The target is phosphoribosyl-AMP cyclohydrolase.

Target sequence: MSFPELKFDEKGLIPAVIQEIDTKEVLMVAYMDNEALKRTIESGFTHFWSRSRRTYWKKGETSGNVQEVKEIYYDCDADTLLIMVKQHGKGACHTGNRTCFFRKIEIMRVS

Starting binder sequence: SEESEENSNNAIVFVIAKRMIKDGDITEKELKEVLKYFKKNPGKDAKEYIEFIERELEKREKKKKKN

Predicted complex (target, then binder):
């Protein structure tokens, strides 16, 4: 079996891309420190570190929109996580949208 | 700093192994690989992790003898 050698940044953080397992929709991006990742693995639900609030948070804890971990990948530089989840409830965004990536920059057109 | 030893990759590897033990998804061979990893990667908590894995291996050995 292989053992991950993750590279946390100088603030002790690693970005995590959250993607829905069935639809492959990218839901959100957030940060984890070592403890948030441990909580995520132990519980089977995503936990993040909020840089602005300086606290841990379980995604969807109050709303019920929890993210059940199915697979965890890391990139070739080991400095970014991809976490495949089953998204429960209405969605991943506090705005009520399924994904946090719902606003398009309209000036980018490819003929 | 030395304080990061408690939050090192050893801690992540240990949590993964614990989850796999709980879920029944880890073999005796894989437990021995985890043990070897901790012995090669010393740190503040590595001894504690080694002891935990060794106890799991002992439990499995006792089950084999109780057939």

All structures and effects on binding here are computed predictions, plausible perhaps, but never measured.

V15A likely makes the binder tighter than the starting design, by the prediction. Position 15 lies on the binder's first helix, facing K38, I41 and E42 on a target helix, and alanine touches the same residues that valine does. The contacts don't explain the gain, though a smaller side chain may let the helices settle together more comfortably. This variant becomes the current lead.

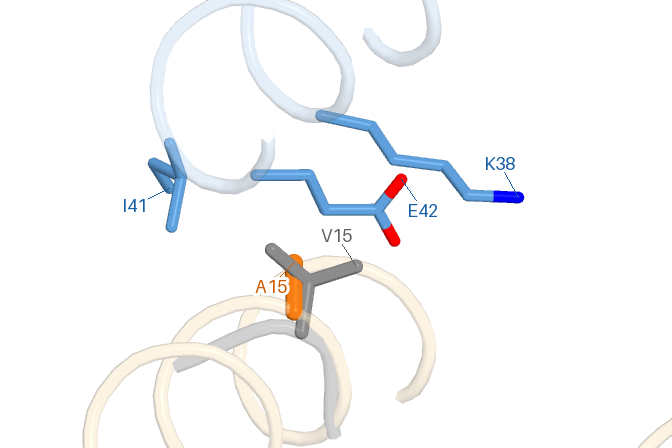
V15A, with the old side chain in gray, the new one in orange, and target K38, I41 and E42 in blue. Throughout, dashed lines are the polar contacts of just the one model drawn; some don't hold up in repeat predictions, and the text doesn't count them.

Introduced into the current lead, S8D/I16F/E30K produces a predicted loss in binding. In the lead, binder S8 makes a backbone hydrogen bond to target N34, I16 rests against target I41, and E30 lies on target M1. The variant cannot be placed reliably on the target. Phenylalanine may be too bulky at 16, but either change of charge could also be responsible, and none is kept.

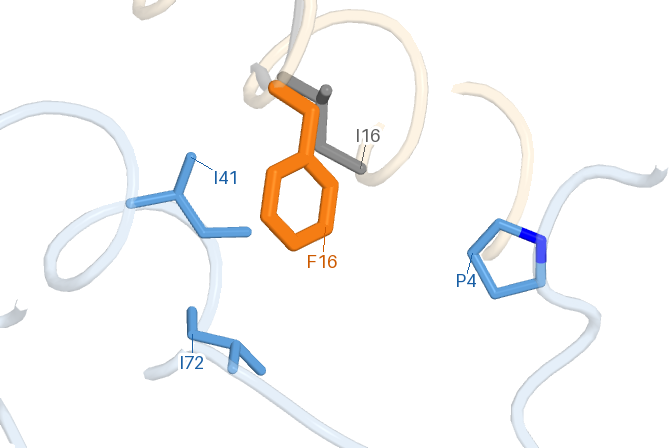
I16F beside target P4, I41 and I72.

For N9Q, the predicted affinity is essentially unaltered. The binder's asparagine lies against target E5 and hydrogen-bonds to the backbone of target L6. Glutamine, one methylene longer, does both and also reaches the backbone of target P4. That extra bond brings no evident benefit, so the current lead keeps N9.

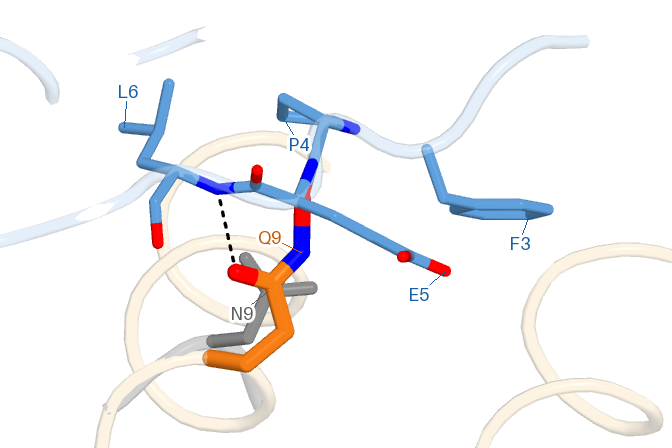
N9Q alongside target F3, P4, E5 and L6.

Under A11E/V13I, computed affinity for the target goes up. Binder position 11 only grazes target N34, whether alanine or glutamate, while position 13 stays against target F3. I suspect isoleucine's extra carbon fills the space by that aromatic ring better, although the two changes are not separated. Both enter the current lead.

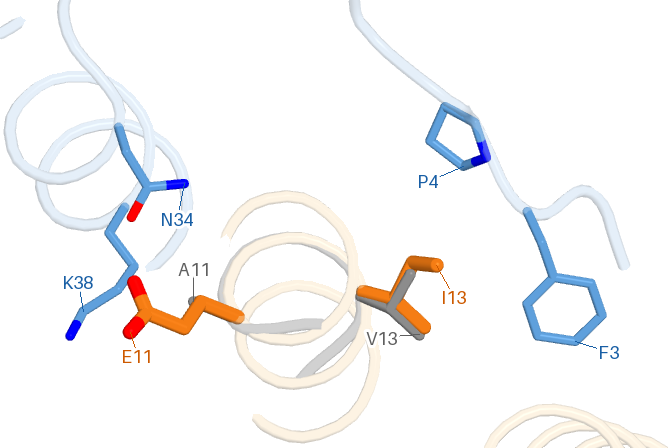
A11E/V13I with target F3, P4, N34 and K38.

It would seem that N9D/I13V/Y37L leaves predicted affinity far lower. No dependable bound arrangement emerges, so we can only reason from the old contacts. Aspartate at 9 would put a negative charge beside target E5, while the other two changes shrink side chains that touch target F3. The current lead stands.

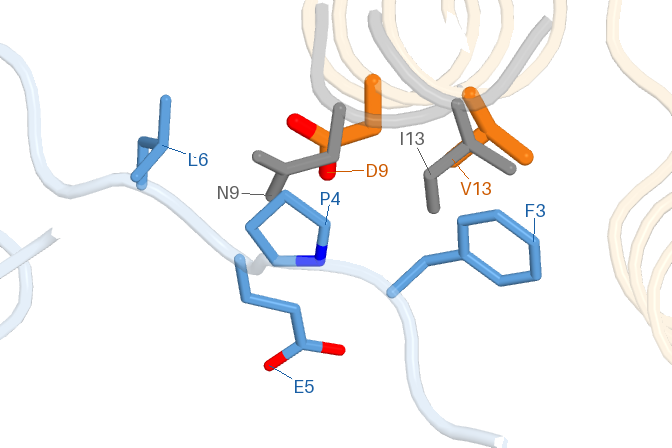
N9D and I13V near target F3, P4, E5 and L6.

A15I is expected to make the binder looser than the current lead. Here alanine touches target I41 and E42, and isoleucine reaches target K38 as well. Binder E11 gains a salt bridge to that lysine, but binder K18 loses its own to target E42. Taken with the valine result, this suggests that branched bulk at 15 disturbs the fit between the helices. Alanine stays.

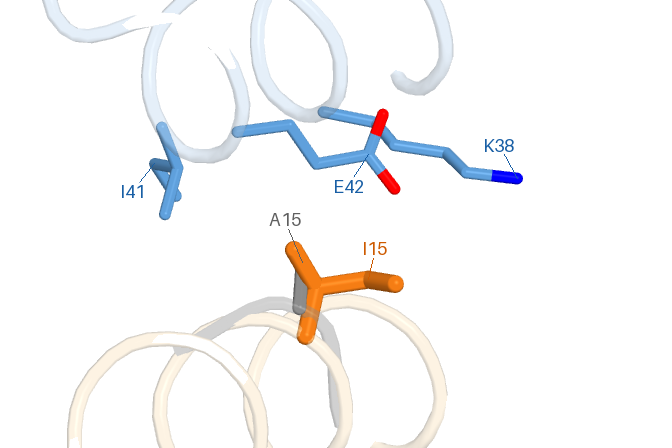
A15I facing target K38, I41 and E42.

Made in the current lead, I16M/K18G/V34I/Y37F brings a loss in modelled binding and is set aside. Binder M16 keeps target I41 and adds target P4, I34 still meets target M1 and F3, and F37 still meets target F3. The obvious casualty is the salt bridge from binder K18 to target E42. Glycine also tends to destabilize helices, making K18G my main suspect, though it is not tested alone.

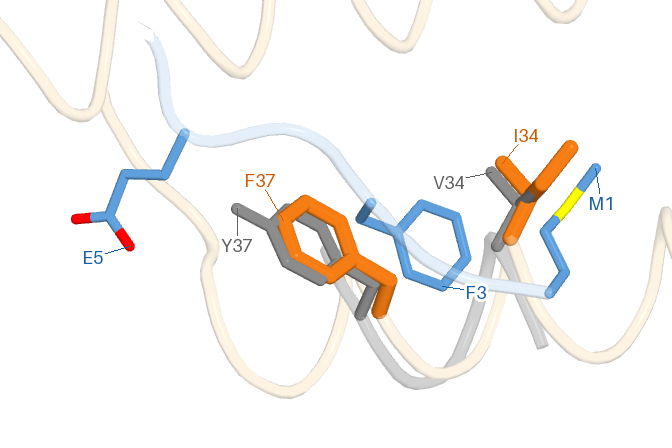
V34I and Y37F with target M1, F3 and E5.

For S8N/N9Q/Y37F, predicted affinity is improved. Binder N8 retains the backbone hydrogen bond to target N34 and now also leans against it, and binder E11 gains a hydrogen bond to the same residue. Binder Q9 bonds to the backbone of target F3 and P4 instead of L6, while F37 keeps tyrosine's contact with target F3. Since N9Q alone is neutral in an earlier background, the gain may come from the other changes or the combination. All three are carried forward.

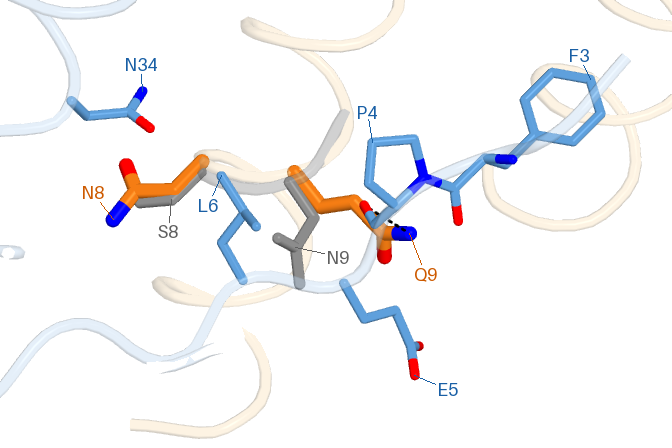
S8N and N9Q with target F3, P4, E5, L6 and N34.

Under Q9R/M20I/E30F/F37I, computed affinity goes down sharply. Binder R9 keeps the backbone bond to target F3 but loses target P4 and E5, and I20 lets go of target M1. Binder I16 shifts from target P4 to F3, which F30 and I37 also touch. Gathering more side chains around that ring apparently cannot repay the losses beside it, and the current lead is retained.

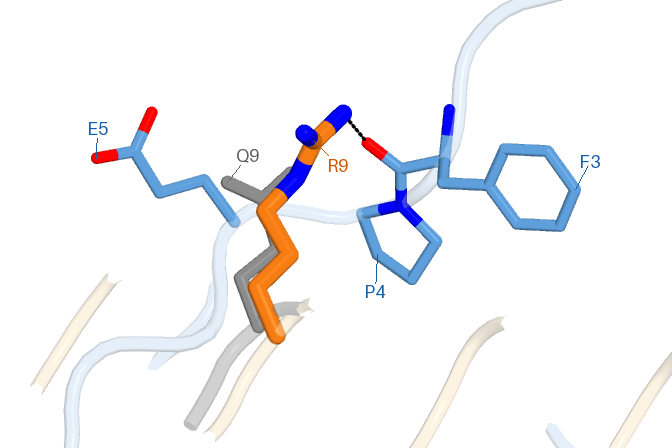
Q9R beside target F3, P4 and E5.

I12L/R19Q/E33F would seem to leave modelled affinity much lower, with no trustworthy placement on the target. In the current lead, I12 nestles among target N34, L37 and K38, while R19 and E33 hydrogen-bond to the target backbone at I41 and M1, respectively. Leucine branches differently, glutamine has less reach, and a phenylalanine side chain cannot make such a bond. Any of these could matter, and all are dropped.

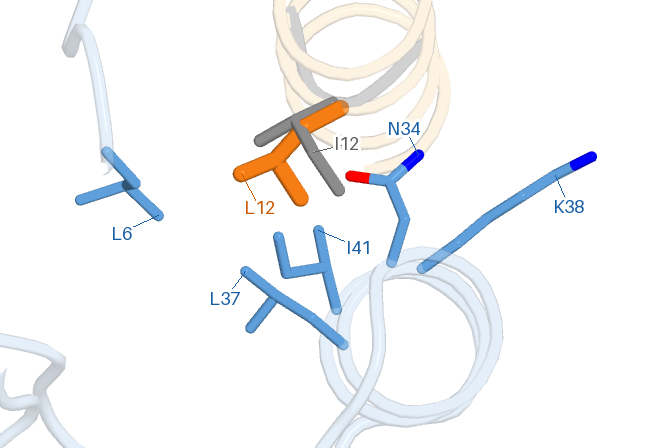
I12L, laid onto the earlier design's pose, among target L6, N34, L37, K38 and I41.

Q9R/I13Y is predicted to make a looser binder than the current lead. Binder R9 merely touches target F3, giving up glutamine's backbone hydrogen bonds. Binder Y13 stays on target F3 but trades target P4 for M1, and binder V34 loses target F3, perhaps crowded out by the tyrosine. Neither change is kept.

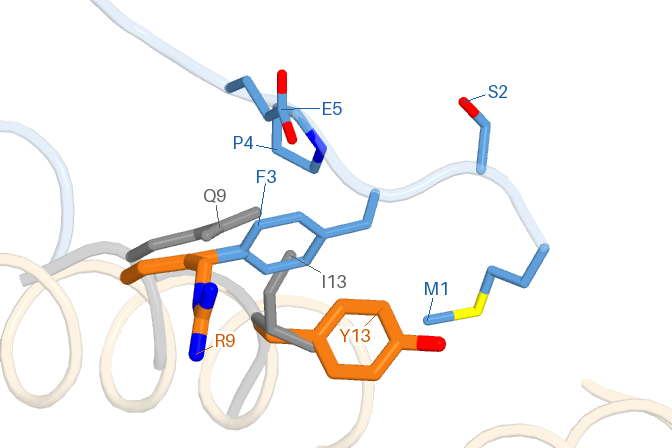
Q9R/I13Y along target residues M1 through E5.

Introduced into the current lead, Q9E/I13V/A46S/F52H produces a computed loss in binding. Glutamate at 9 lacks glutamine's amide donor, loses the backbone bonds and sits close to the like charge of target E5. Valine at 13 holds target F3 but no longer reaches P4. Binder positions 46 and 52, on the third helix, have no lasting target contact either way, although they could affect the fold. The lead is unchanged.

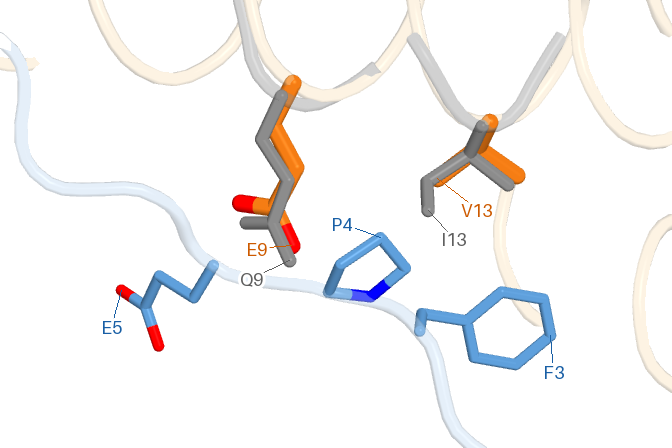
Q9E and I13V next to target F3, P4 and E5.

With E30D/L31F, expected affinity is improved. On the binder's second helix, the shorter aspartate stays against target M1 and adds a hydrogen bond to its backbone. Binder I16 now reaches target M1 too, and binder E33 picks up target F3. Position 31 makes no persistent target contact before or after, so any contribution from it is probably indirect. The pair joins the current lead.

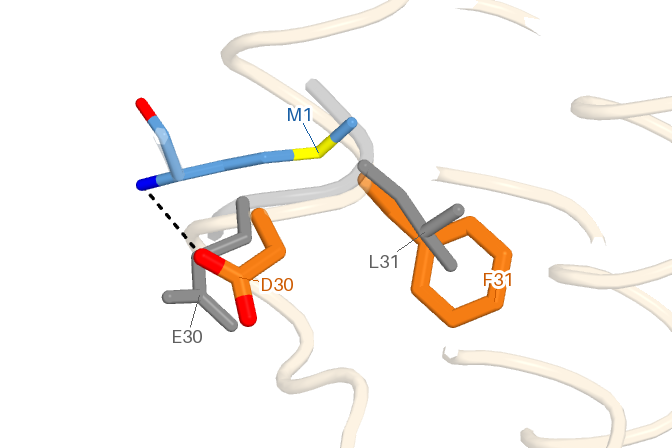
E30D/L31F with target M1.

Under E5K/D25K/E28V/K64D, predicted affinity goes up. These binder positions are spread over all three helices and a loop, and none engages the target steadily in either form, so contacts don't explain the result. The binder becomes less negative overall, which might ease its approach to a site bearing several glutamates. This variant is now the current lead.

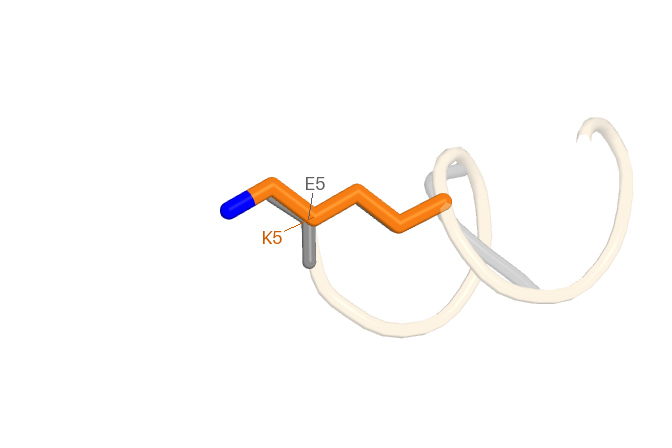
The binder's E5K, with no target residue near enough to draw.

It would seem that E11H/V34L/F37L leaves computed affinity far lower. The variant finds no convincing position on the target and is discarded. In the current lead, E11 hydrogen-bonds to target N34, V34 touches target M1 and F3, and F37 lies against target F3. Every variant that removes the aromatic ring at 37 fares very badly, which suggests it matters, though other changes always come along.

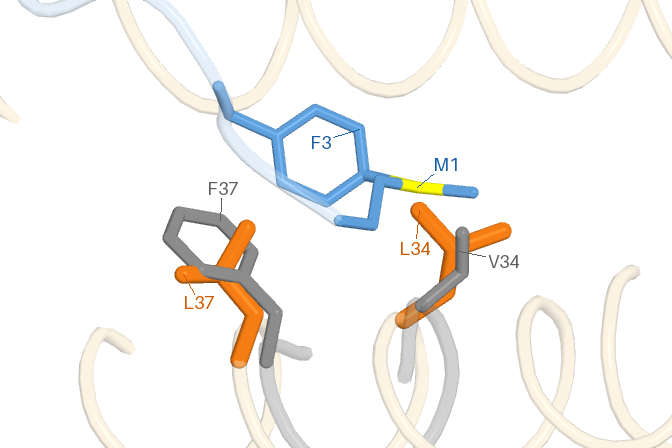
V34L and F37L by target M1 and F3.

I12Q/A15G/I16M is modelled as a much looser binder than the current lead, and its bound geometry is uncertain. Glutamine would bring a polar amide to where binder I12 meets target L37. Glycine removes the methyl group facing target K38, I41 and E42 and may loosen the helix, while methionine replaces a compact side chain with a flexible one. The lead keeps all three of its residues.

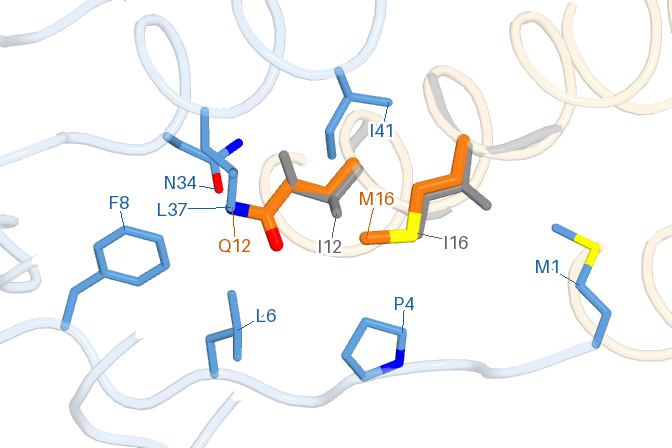
I12Q and I16M, laid onto the earlier design's pose, with target residues including M1, P4, N34, L37 and I41.

Added to the current lead, E6Q/E54K/K66L produces a predicted gain in binding. None of these binder positions holds a steady target contact, old or new, and the only addition is an ostensibly unfavorable approach of binder E11 to target E35. The contacts offer no explanation, though the binder's net charge again moves in the positive direction. The changes are kept.

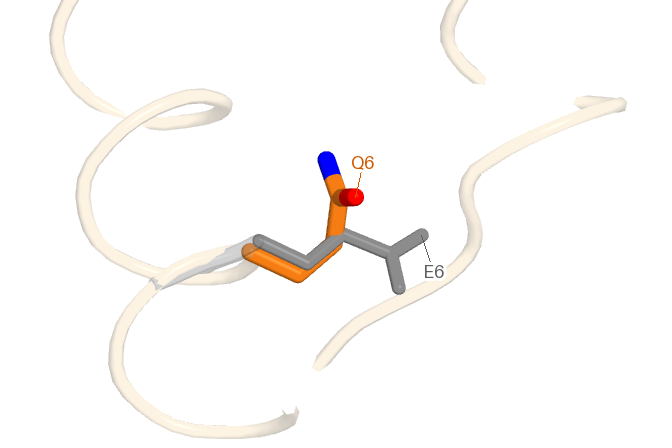
The binder's E6Q, with no target residue close enough to show.

For A15H/K18Y/D30W, predicted affinity is severely compromised. No reliable complex emerges, but the old contacts suggest reasons. Histidine brings bulk to a position where alanine beats both valine and isoleucine, tyrosine cannot form the salt bridge to target E42, and tryptophan replaces the small aspartate bonded to the backbone of target M1. The current lead stands.

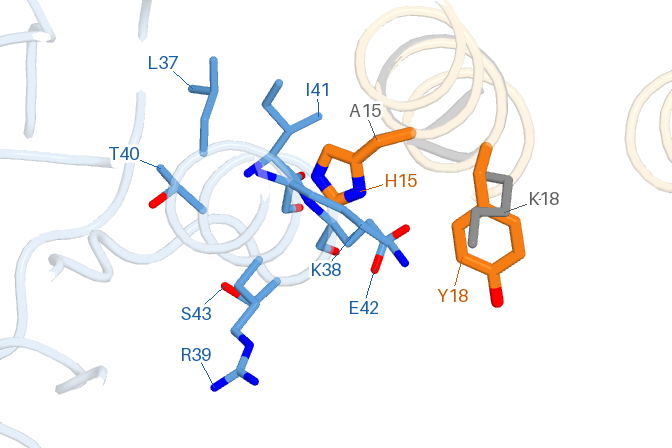
A15H and K18Y, laid onto the earlier design's pose, against target residues L37 through S43.

The best design overall carries E5K/E6Q/S8N/N9Q/A11E/V13I/V15A/D25K/E28V/E30D/L31F/Y37F/E54K/K64D/K66L. It is predicted to bind far better than the start, with a confidently modelled interface.

Final binder sequence: SEESKQNNQNEIIFAIAKRMIKDGKITVKDFKEVLKFFKKNPGKDAKEYIEFIKRELEKREKKDKLN

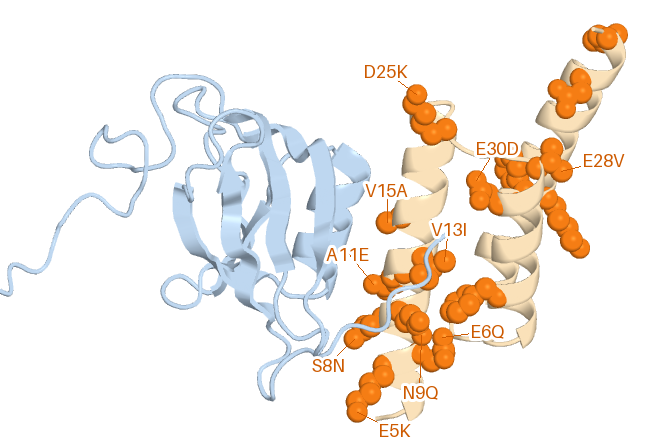
The whole final complex, with the target pale blue, the binder pale orange, and side chains that differ from the start as orange spheres.

The predictions favor a binder that grips both the target's N-terminal loop and its helix from N34 to E42. Against that helix, they favor isoleucine at binder positions 12 and 16 and a small alanine at 15. Polar binder residues surround this patch: N8 and E11 bond to target N34, K18 pairs with target E42, and R19 reaches the backbone of target I41.

At the loop, they favor covering target M1, F3 and P4 with the binder's hydrophobic I13, I16, M20 and V34 and an aromatic ring at 37, while binder Q9, D30 and E33 hydrogen-bond to the target backbone. Away from the interface, a less acidic binder surface may help.

They disfavor bulk at binder position 15, a charge of either sign at 9, glycine in the first helix, replacing I12 or I16, and losing the ring at 37. Among these warnings, only the one at 15 rests on single changes, and the others are inferred from changes made together.